Thioredoxin-like protein 4A is a small component of the spliceosome, the machinery that removes introns from RNA. The site considered here spans helices, strands and loops, and mixes greasy methionine, leucine and valine side chains with charged and polar groups.

The target sequence: MGRAAGGAEVPRDGPEAWAGVPQSRDLCSFVACRQLARRPAAQPGHASMSYMLPHLHNGWQVDQAILSEEDRVVVIRFGHDWDPTCMKMDEVLYSIAEKVKNFAVIYLVDITEVPDFNKMYELYDPCTVMFFFRNKHIMIDLGTGNNNKINWAMEDKQEMVDIIETVYRGARKGRGLVVSPKDYSTKYRY

The starting binder, 65 residues forming two helices joined by a loop: DERARLEREYDAVYEQYQASRAEYKERRRARGHSGHLSPEDEAIFERMNELFQRMNDLRRQLRRQ

The binder's first helix makes polar contacts with the target's Glu122, Asp141 and Asn148. Its loop rests on Leu177 and Val179, and its second helix runs across Met139 and Met120 toward Asp63. Every structure and binding effect described here comes from computation rather than experiment. Mutations always refer to the binder, and each variant is compared with its parent, the best design up to that point.

## Variant 1: R29K

Arg29, in the binder's first helix, has no steady contact with the target. With lysine in its place, the design scores about level with the parent, and the mutation is not kept. Lysine finds no lasting partner either, so this probably just trades one exposed positive charge for another.

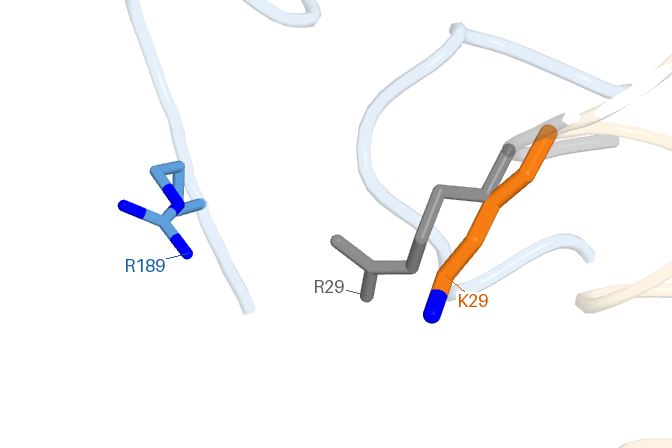
R29K near the target's Arg189, with the old side chain in gray, the new one in orange and target residues in blue. Each close-up shows one of several predicted models, with close polar atoms joined by dashes; the text counts only contacts that most of the models share.

## Variant 2: F45Y

Phe45, in the second helix, lies against the target's Met139, Gly176 and Leu177. Changing it to tyrosine leaves predicted affinity essentially unchanged, so the parent stays. The ring touches the same three residues, and the added hydroxyl seems to be accommodated without gaining a hydrogen bond.

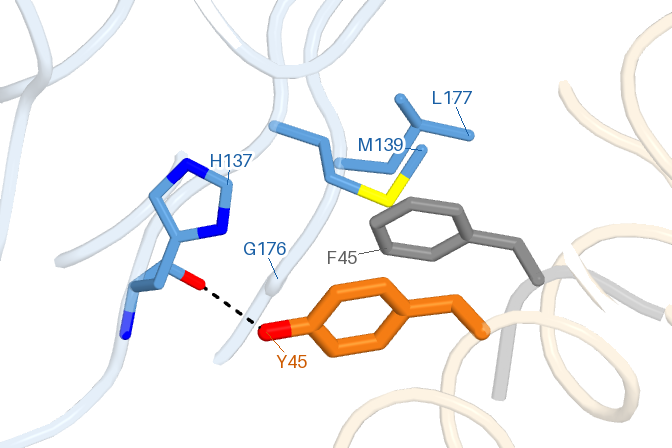
F45Y with the target's His137, Met139, Gly176 and Leu177.

## Variant 3: L37I

The binder's loop residue Leu37 rests on the target's Leu177 and Val179. The isoleucine variant scores much like the parent and is set aside. It keeps both contacts, suggesting that either branching pattern suits this greasy surface. Elsewhere, the binder's Gln53 loses touch with Lys136 at no apparent cost.

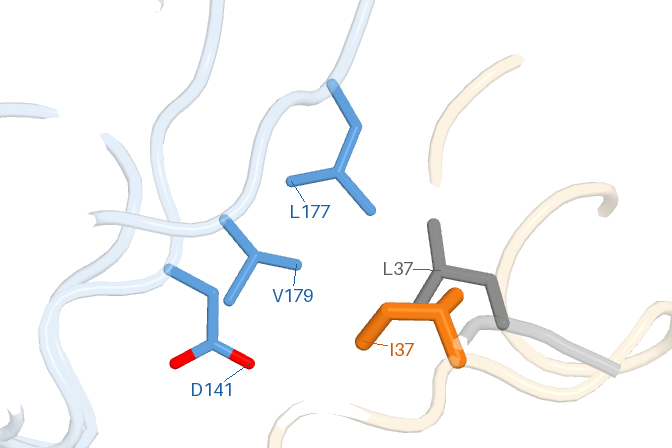
L37I beside the target's Asp141, Leu177 and Val179.

## Variant 4: R21Y

Arg21, in the first helix, forms a salt bridge with the target's Glu122. Tyrosine here is expected to reduce affinity, and the parent stands. The variant cannot be placed on the target with confidence, so its contacts are unknown. Losing the charge pair may matter in this particular design, but that remains a guess.

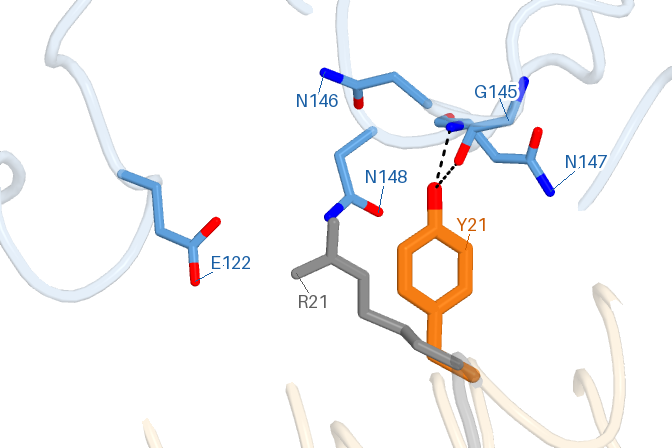
R21Y with the target's Glu122 and the loop from Gly145 to Asn148.

## Variant 5: F45I/F52W

Two phenylalanines in the second helix change together. Phe45 touches the target's Met139, Gly176 and Leu177, while Phe52 sits among Met120, Tyr121, His137 and Met139. The pair scores far above the parent and takes its place.

Ile45 keeps Gly176 and Leu177. Trp52 keeps Met120 and His137, reaches Phe132, Asn135 and Lys136, and forms a hydrogen bond with Tyr121. Neither touches Met139. The binder also gains hydrogen bonds from His33 to Ser180 and from Gln53 to the Asn135 backbone. Tryptophan's larger ring and its NH donor plausibly suit this partly polar patch, but the gain cannot be assigned to either mutation alone.

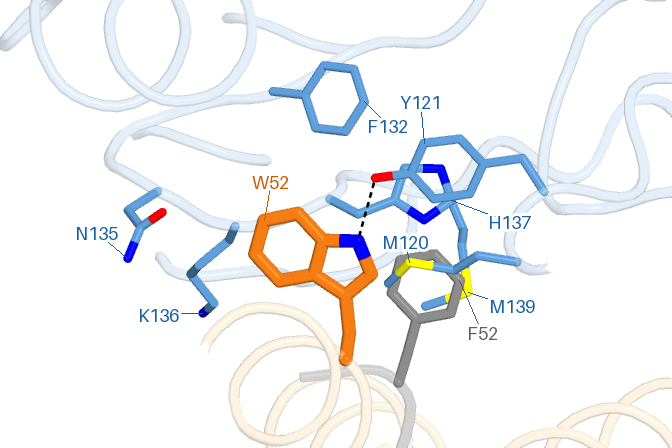
F52W among the target's Met120, Tyr121, Phe132, Asn135, Lys136 and His137.

## Variant 6: N49E

Asn49, in the second helix, only grazes the target's Lys136 and His137. Glutamate at this position scores below the parent and is dropped.

Glu49 does form a salt bridge with Lys136, along with a hydrogen bond to the Gly176 backbone and packing against Gly176 and Leu177. However, the binder now sits in a different pose. The new contacts may come at the expense of a better overall fit.

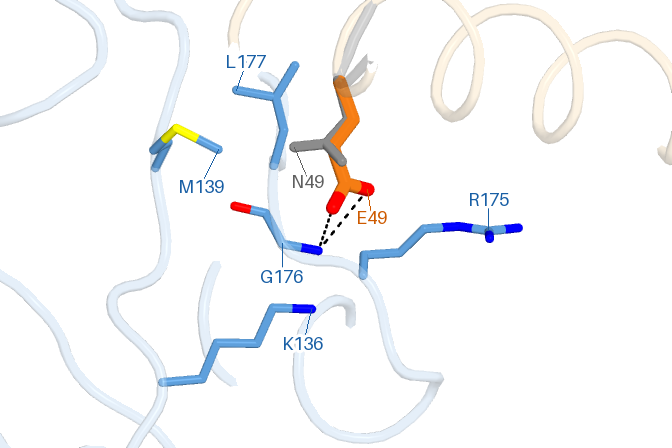
N49E near the target's Lys136, Gly176 and Leu177, with the old binder superimposed on the variant's pose.

## Variant 7: R21N/I45L

In the parent, Arg21 pairs with the target's Glu122 and both touches and hydrogen-bonds to Asn148. Ile45 lies on Gly176 and Leu177. Together, these mutations are expected to reduce affinity sharply, and neither is kept.

Asn21 forms a hydrogen bond with Asn147 but gives up arginine's contacts, while Leu45 touches only Leu177. Either loss could contribute, and this variant cannot separate them.

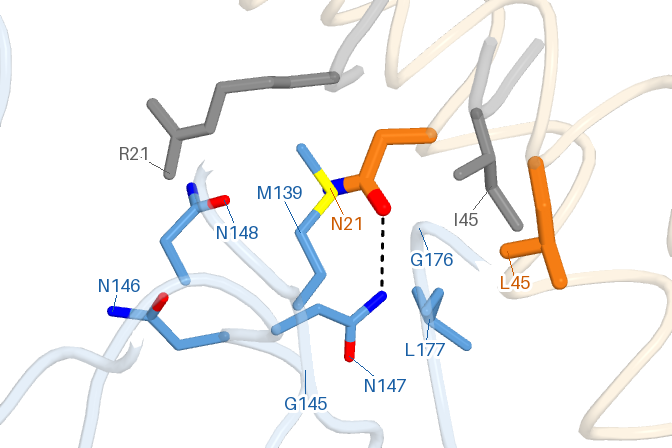
R21N/I45L with the target's Asn147, Asn148, Gly176 and Leu177.

## Variant 8: M48F

Met48, in the second helix, nestles against the target's Met139. The phenylalanine variant lands far below the parent and is discarded.

Phe48 still touches Met139, but the pose shifts and the binder's His33 loses a hydrogen bond to Ser180. Methionine can bend to fit a tight space, whereas a rigid ring may force the partners to rearrange around it.

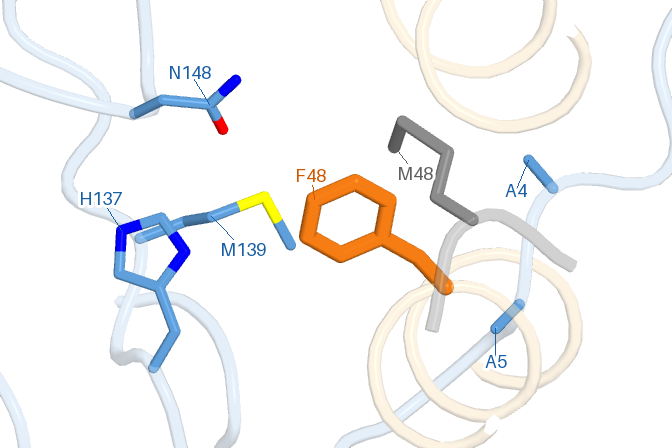
M48F near the target's His137, Met139 and Asn148.

## Variant 9: R21Y

This mutation returns in a parent carrying Ile45 and Trp52, where Arg21 engages the target's Glu122 and Asn148. This time the variant scores about the same as the parent, and arginine stays.

Tyr21 lies against Met139, Asn147 and Asn148 and hydrogen-bonds to the backbone of both asparagines. These contacts may offset the lost salt bridge and the binder's lost hydrogen bonds from Tyr24 to Asp141 and His33 to Ser180. Evidently, the same mutation can fare differently as the rest of the interface changes.

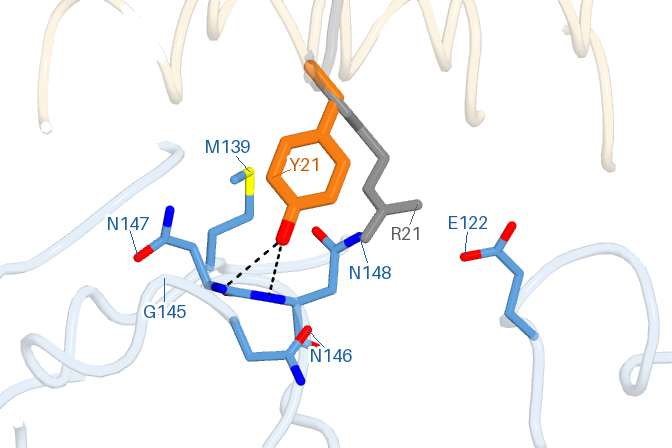
R21Y with the target's Glu122, Met139, Asn147 and Asn148.

## Variant 10: I45E

Ile45 covers the target's Gly176 and Leu177. Replacing it with glutamate is expected to reduce affinity greatly, so isoleucine remains. No reliable pose emerges. A likely reason is that a charged carboxylate would have to shed water to sit on this nonpolar surface, with little in return.

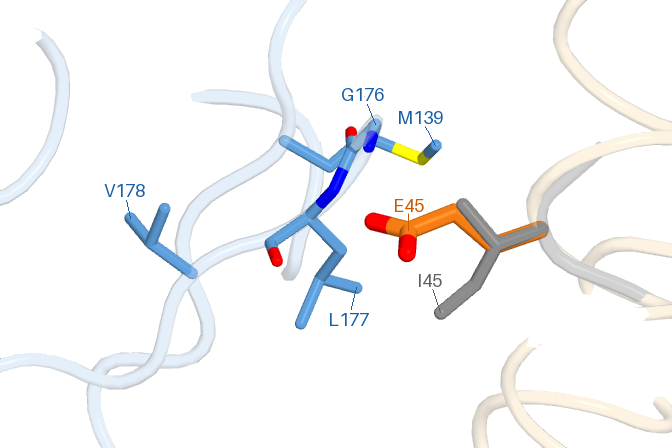
I45E near the target's Met139, Gly176 and Leu177, with the variant overlaid on the parent's pose.

## Variant 11: Q18K

By now Gln18, in the first helix, only brushes the target's Glu122. Lysine is expected to enhance affinity, and this variant becomes the parent.

Lys18 has no steady target contact, so direct interactions do not explain the result. Farther away, the binder's Arg31 gains a salt bridge with Asp141, and His33 settles against Lys182. Longer-range attraction to Glu122 or a small adjustment of the helix could be involved.

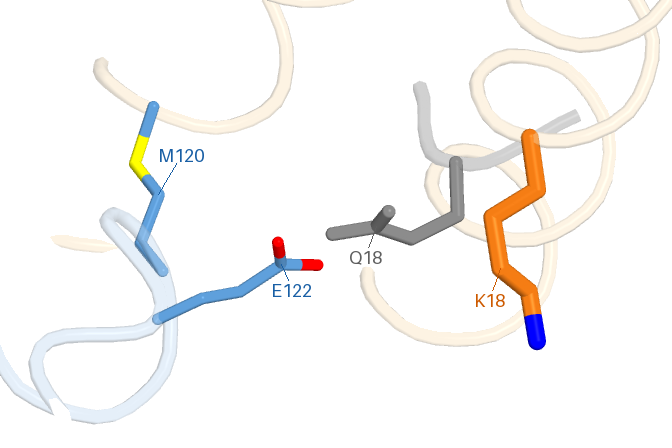
Q18K near the target's Met120 and Glu122.

## Variant 12: I45L

Now leucine is introduced alone at position 45, where isoleucine touches the target's Gly176 and Leu177. The variant scores far below the parent and is not carried forward.

Leu45 keeps Leu177 but loses Gly176. The binder's His33 also loses a hydrogen bond to Ser180 and its contacts with Lys182, although Lys25 gains a contact with Gly145. Leucine and isoleucine have the same atoms, so shape is the probable cause: phenylalanine, tyrosine and isoleucine all reach Gly176, and leucine does not. This mutation could also account for much of the drop with R21N/I45L.

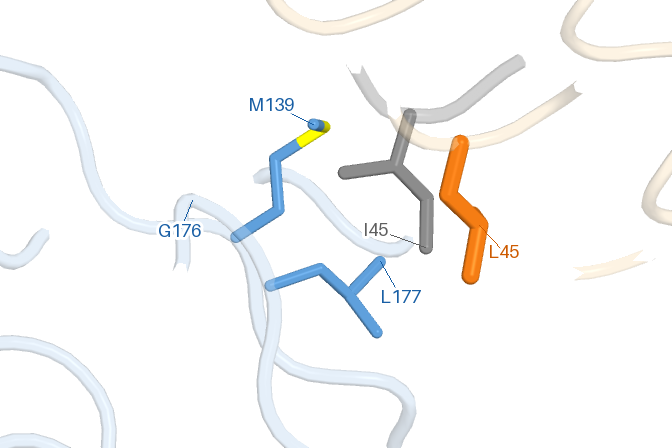
I45L against the target's Met139, Gly176 and Leu177.

## Variant 13: S34L

Ser34, in the binder's loop, makes only glancing contact with the target's Val179. A large fall in predicted affinity follows the change to leucine, and the parent is retained.

Leu34 merely skims Asp183. Its neighbor His33 loses both its contact with Val179 and its hydrogen bond to the Ser180 backbone, and Arg31 no longer pairs with Asp141. The small, polar serine may help the loop hold a shape that positions those residues.

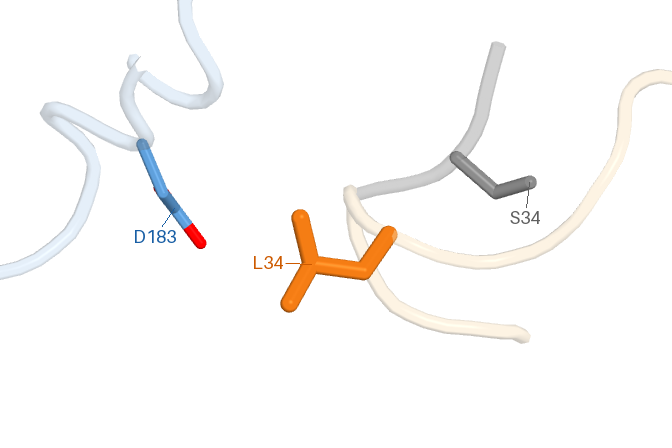
S34L beside the target's Asp183.

## Variant 14: Y24F/I45F

Tyr24, in the first helix, hydrogen-bonds to the target's Asp141 and touches Leu177, while Ile45 lies on Gly176 and Leu177. With phenylalanine at both positions, the design scores far below the parent, and both mutations are dropped.

Phe24 keeps Leu177 but lacks the hydroxyl needed to bond with Asp141. Phe45 touches Met139 and Gly176 but leaves Leu177. Elsewhere, the binder's Tyr14 gains contacts with Lys119 and His33 bonds to Asp141, while the links from Tyr17 to Asn148 and Arg31 to Asp141 disappear. The missing hydroxyl, the bulkier residue at 45, or both could be responsible.

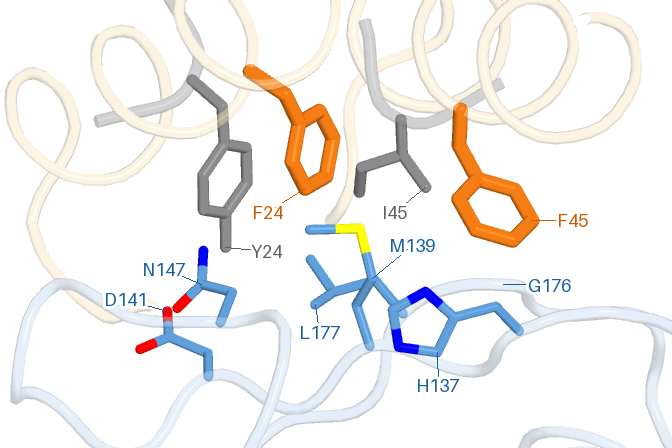
Y24F/I45F with the target's Met139, Asp141, Gly176 and Leu177.

## Variant 15: Y10F

Tyr10, early in the first helix, leans on the target's Met120. The phenylalanine variant scores above the parent and replaces it.

Phe10 touches Lys119 as well as Met120. The tyrosine hydroxyl had no hydrogen bond to the target, and removing it may let the ring sit more comfortably against methionine and the hydrocarbon part of lysine. The binder's Lys25 gains a contact with Gly145. His33 loses one hydrogen bond to Ser180, so that particular bond appears dispensable.

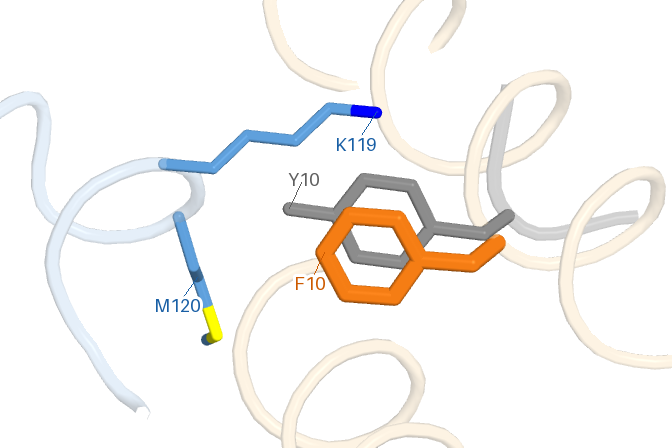
Y10F against the target's Lys119 and Met120.

## Variant 16: Y17R

Tyr17, in the first helix, forms a hydrogen bond with the target's Asn148. Arginine makes little difference to predicted affinity and is not adopted.

Arg17 bonds to His137 instead. The binder's Tyr14, Arg21 and Tyr24 gain packing contacts, while Trp52 and Asn56 lose some. These changes seem roughly to cancel.

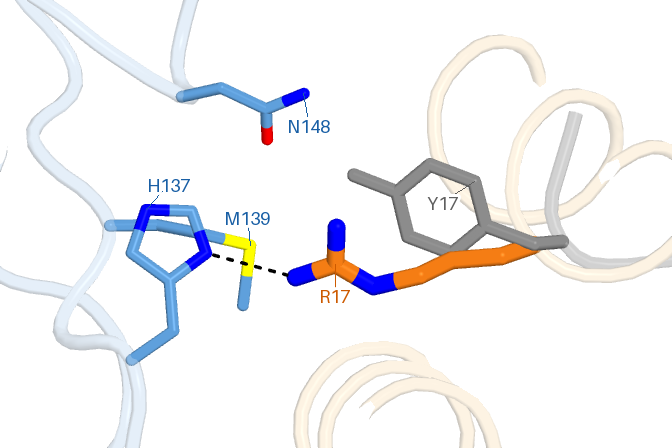
Y17R with the target's His137, Met139 and Asn148.

## What this target wants

The best design carries Y10F/Q18K/F45I/F52W. It scores far above the starting binder, and its interface is predicted with confidence.

The final sequence: DERARLEREFDAVYEQYKASRAEYKERRRARGHSGHLSPEDEAIIERMNELWQRMNDLRRQLRRQ

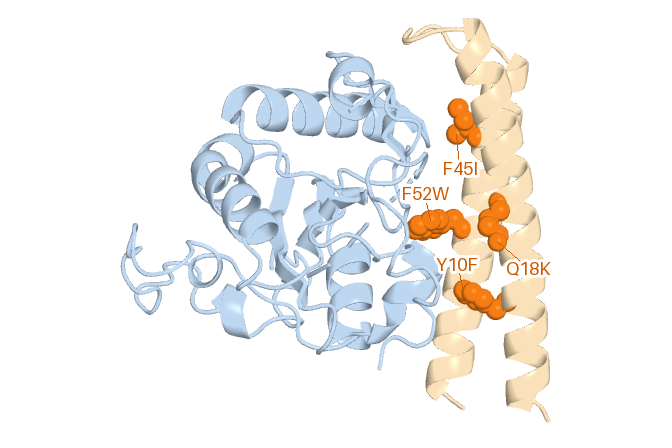
The final complex, with the target in pale blue, the binder in pale orange and the side chains that differ from the start as orange spheres.

The predictions favor a closely fitted hydrophobic core on the binder's second helix. Ile45 covers the target's Gly176 and Leu177, flexible Met48 meets Met139, and Trp52 lies among Met120, Tyr121, Met130 and His137, though the benefit of Ile45 and Trp52 was seen only as a pair. From the first helix, a plain aromatic ring at position 10 suits Lys119 and Met120.

Around that core, the modelled interface uses polar and positive side chains to meet the target's acids. The binder's Tyr14 and Arg21 engage Glu122, while Tyr24, Arg28 and Arg31 gather at Asp141. Arg59 and Arg63 pair with Asp63, and His33 holds the loop against the backbone of Ser180 and Lys182. Many of these positions were never varied, so their importance is inferred from contacts. Lysine is favored at 18 despite having no steady partner, and the substitutions tried at 17, 29 and 37 are tolerated.

The predictions argue against leucine or glutamate at 45, phenylalanine at 48, glutamate at 49, leucine at 34, and phenylalanine at both 24 and 45. Above all, they favor side chains that fit the local surface while preserving the pose and the loop's contacts.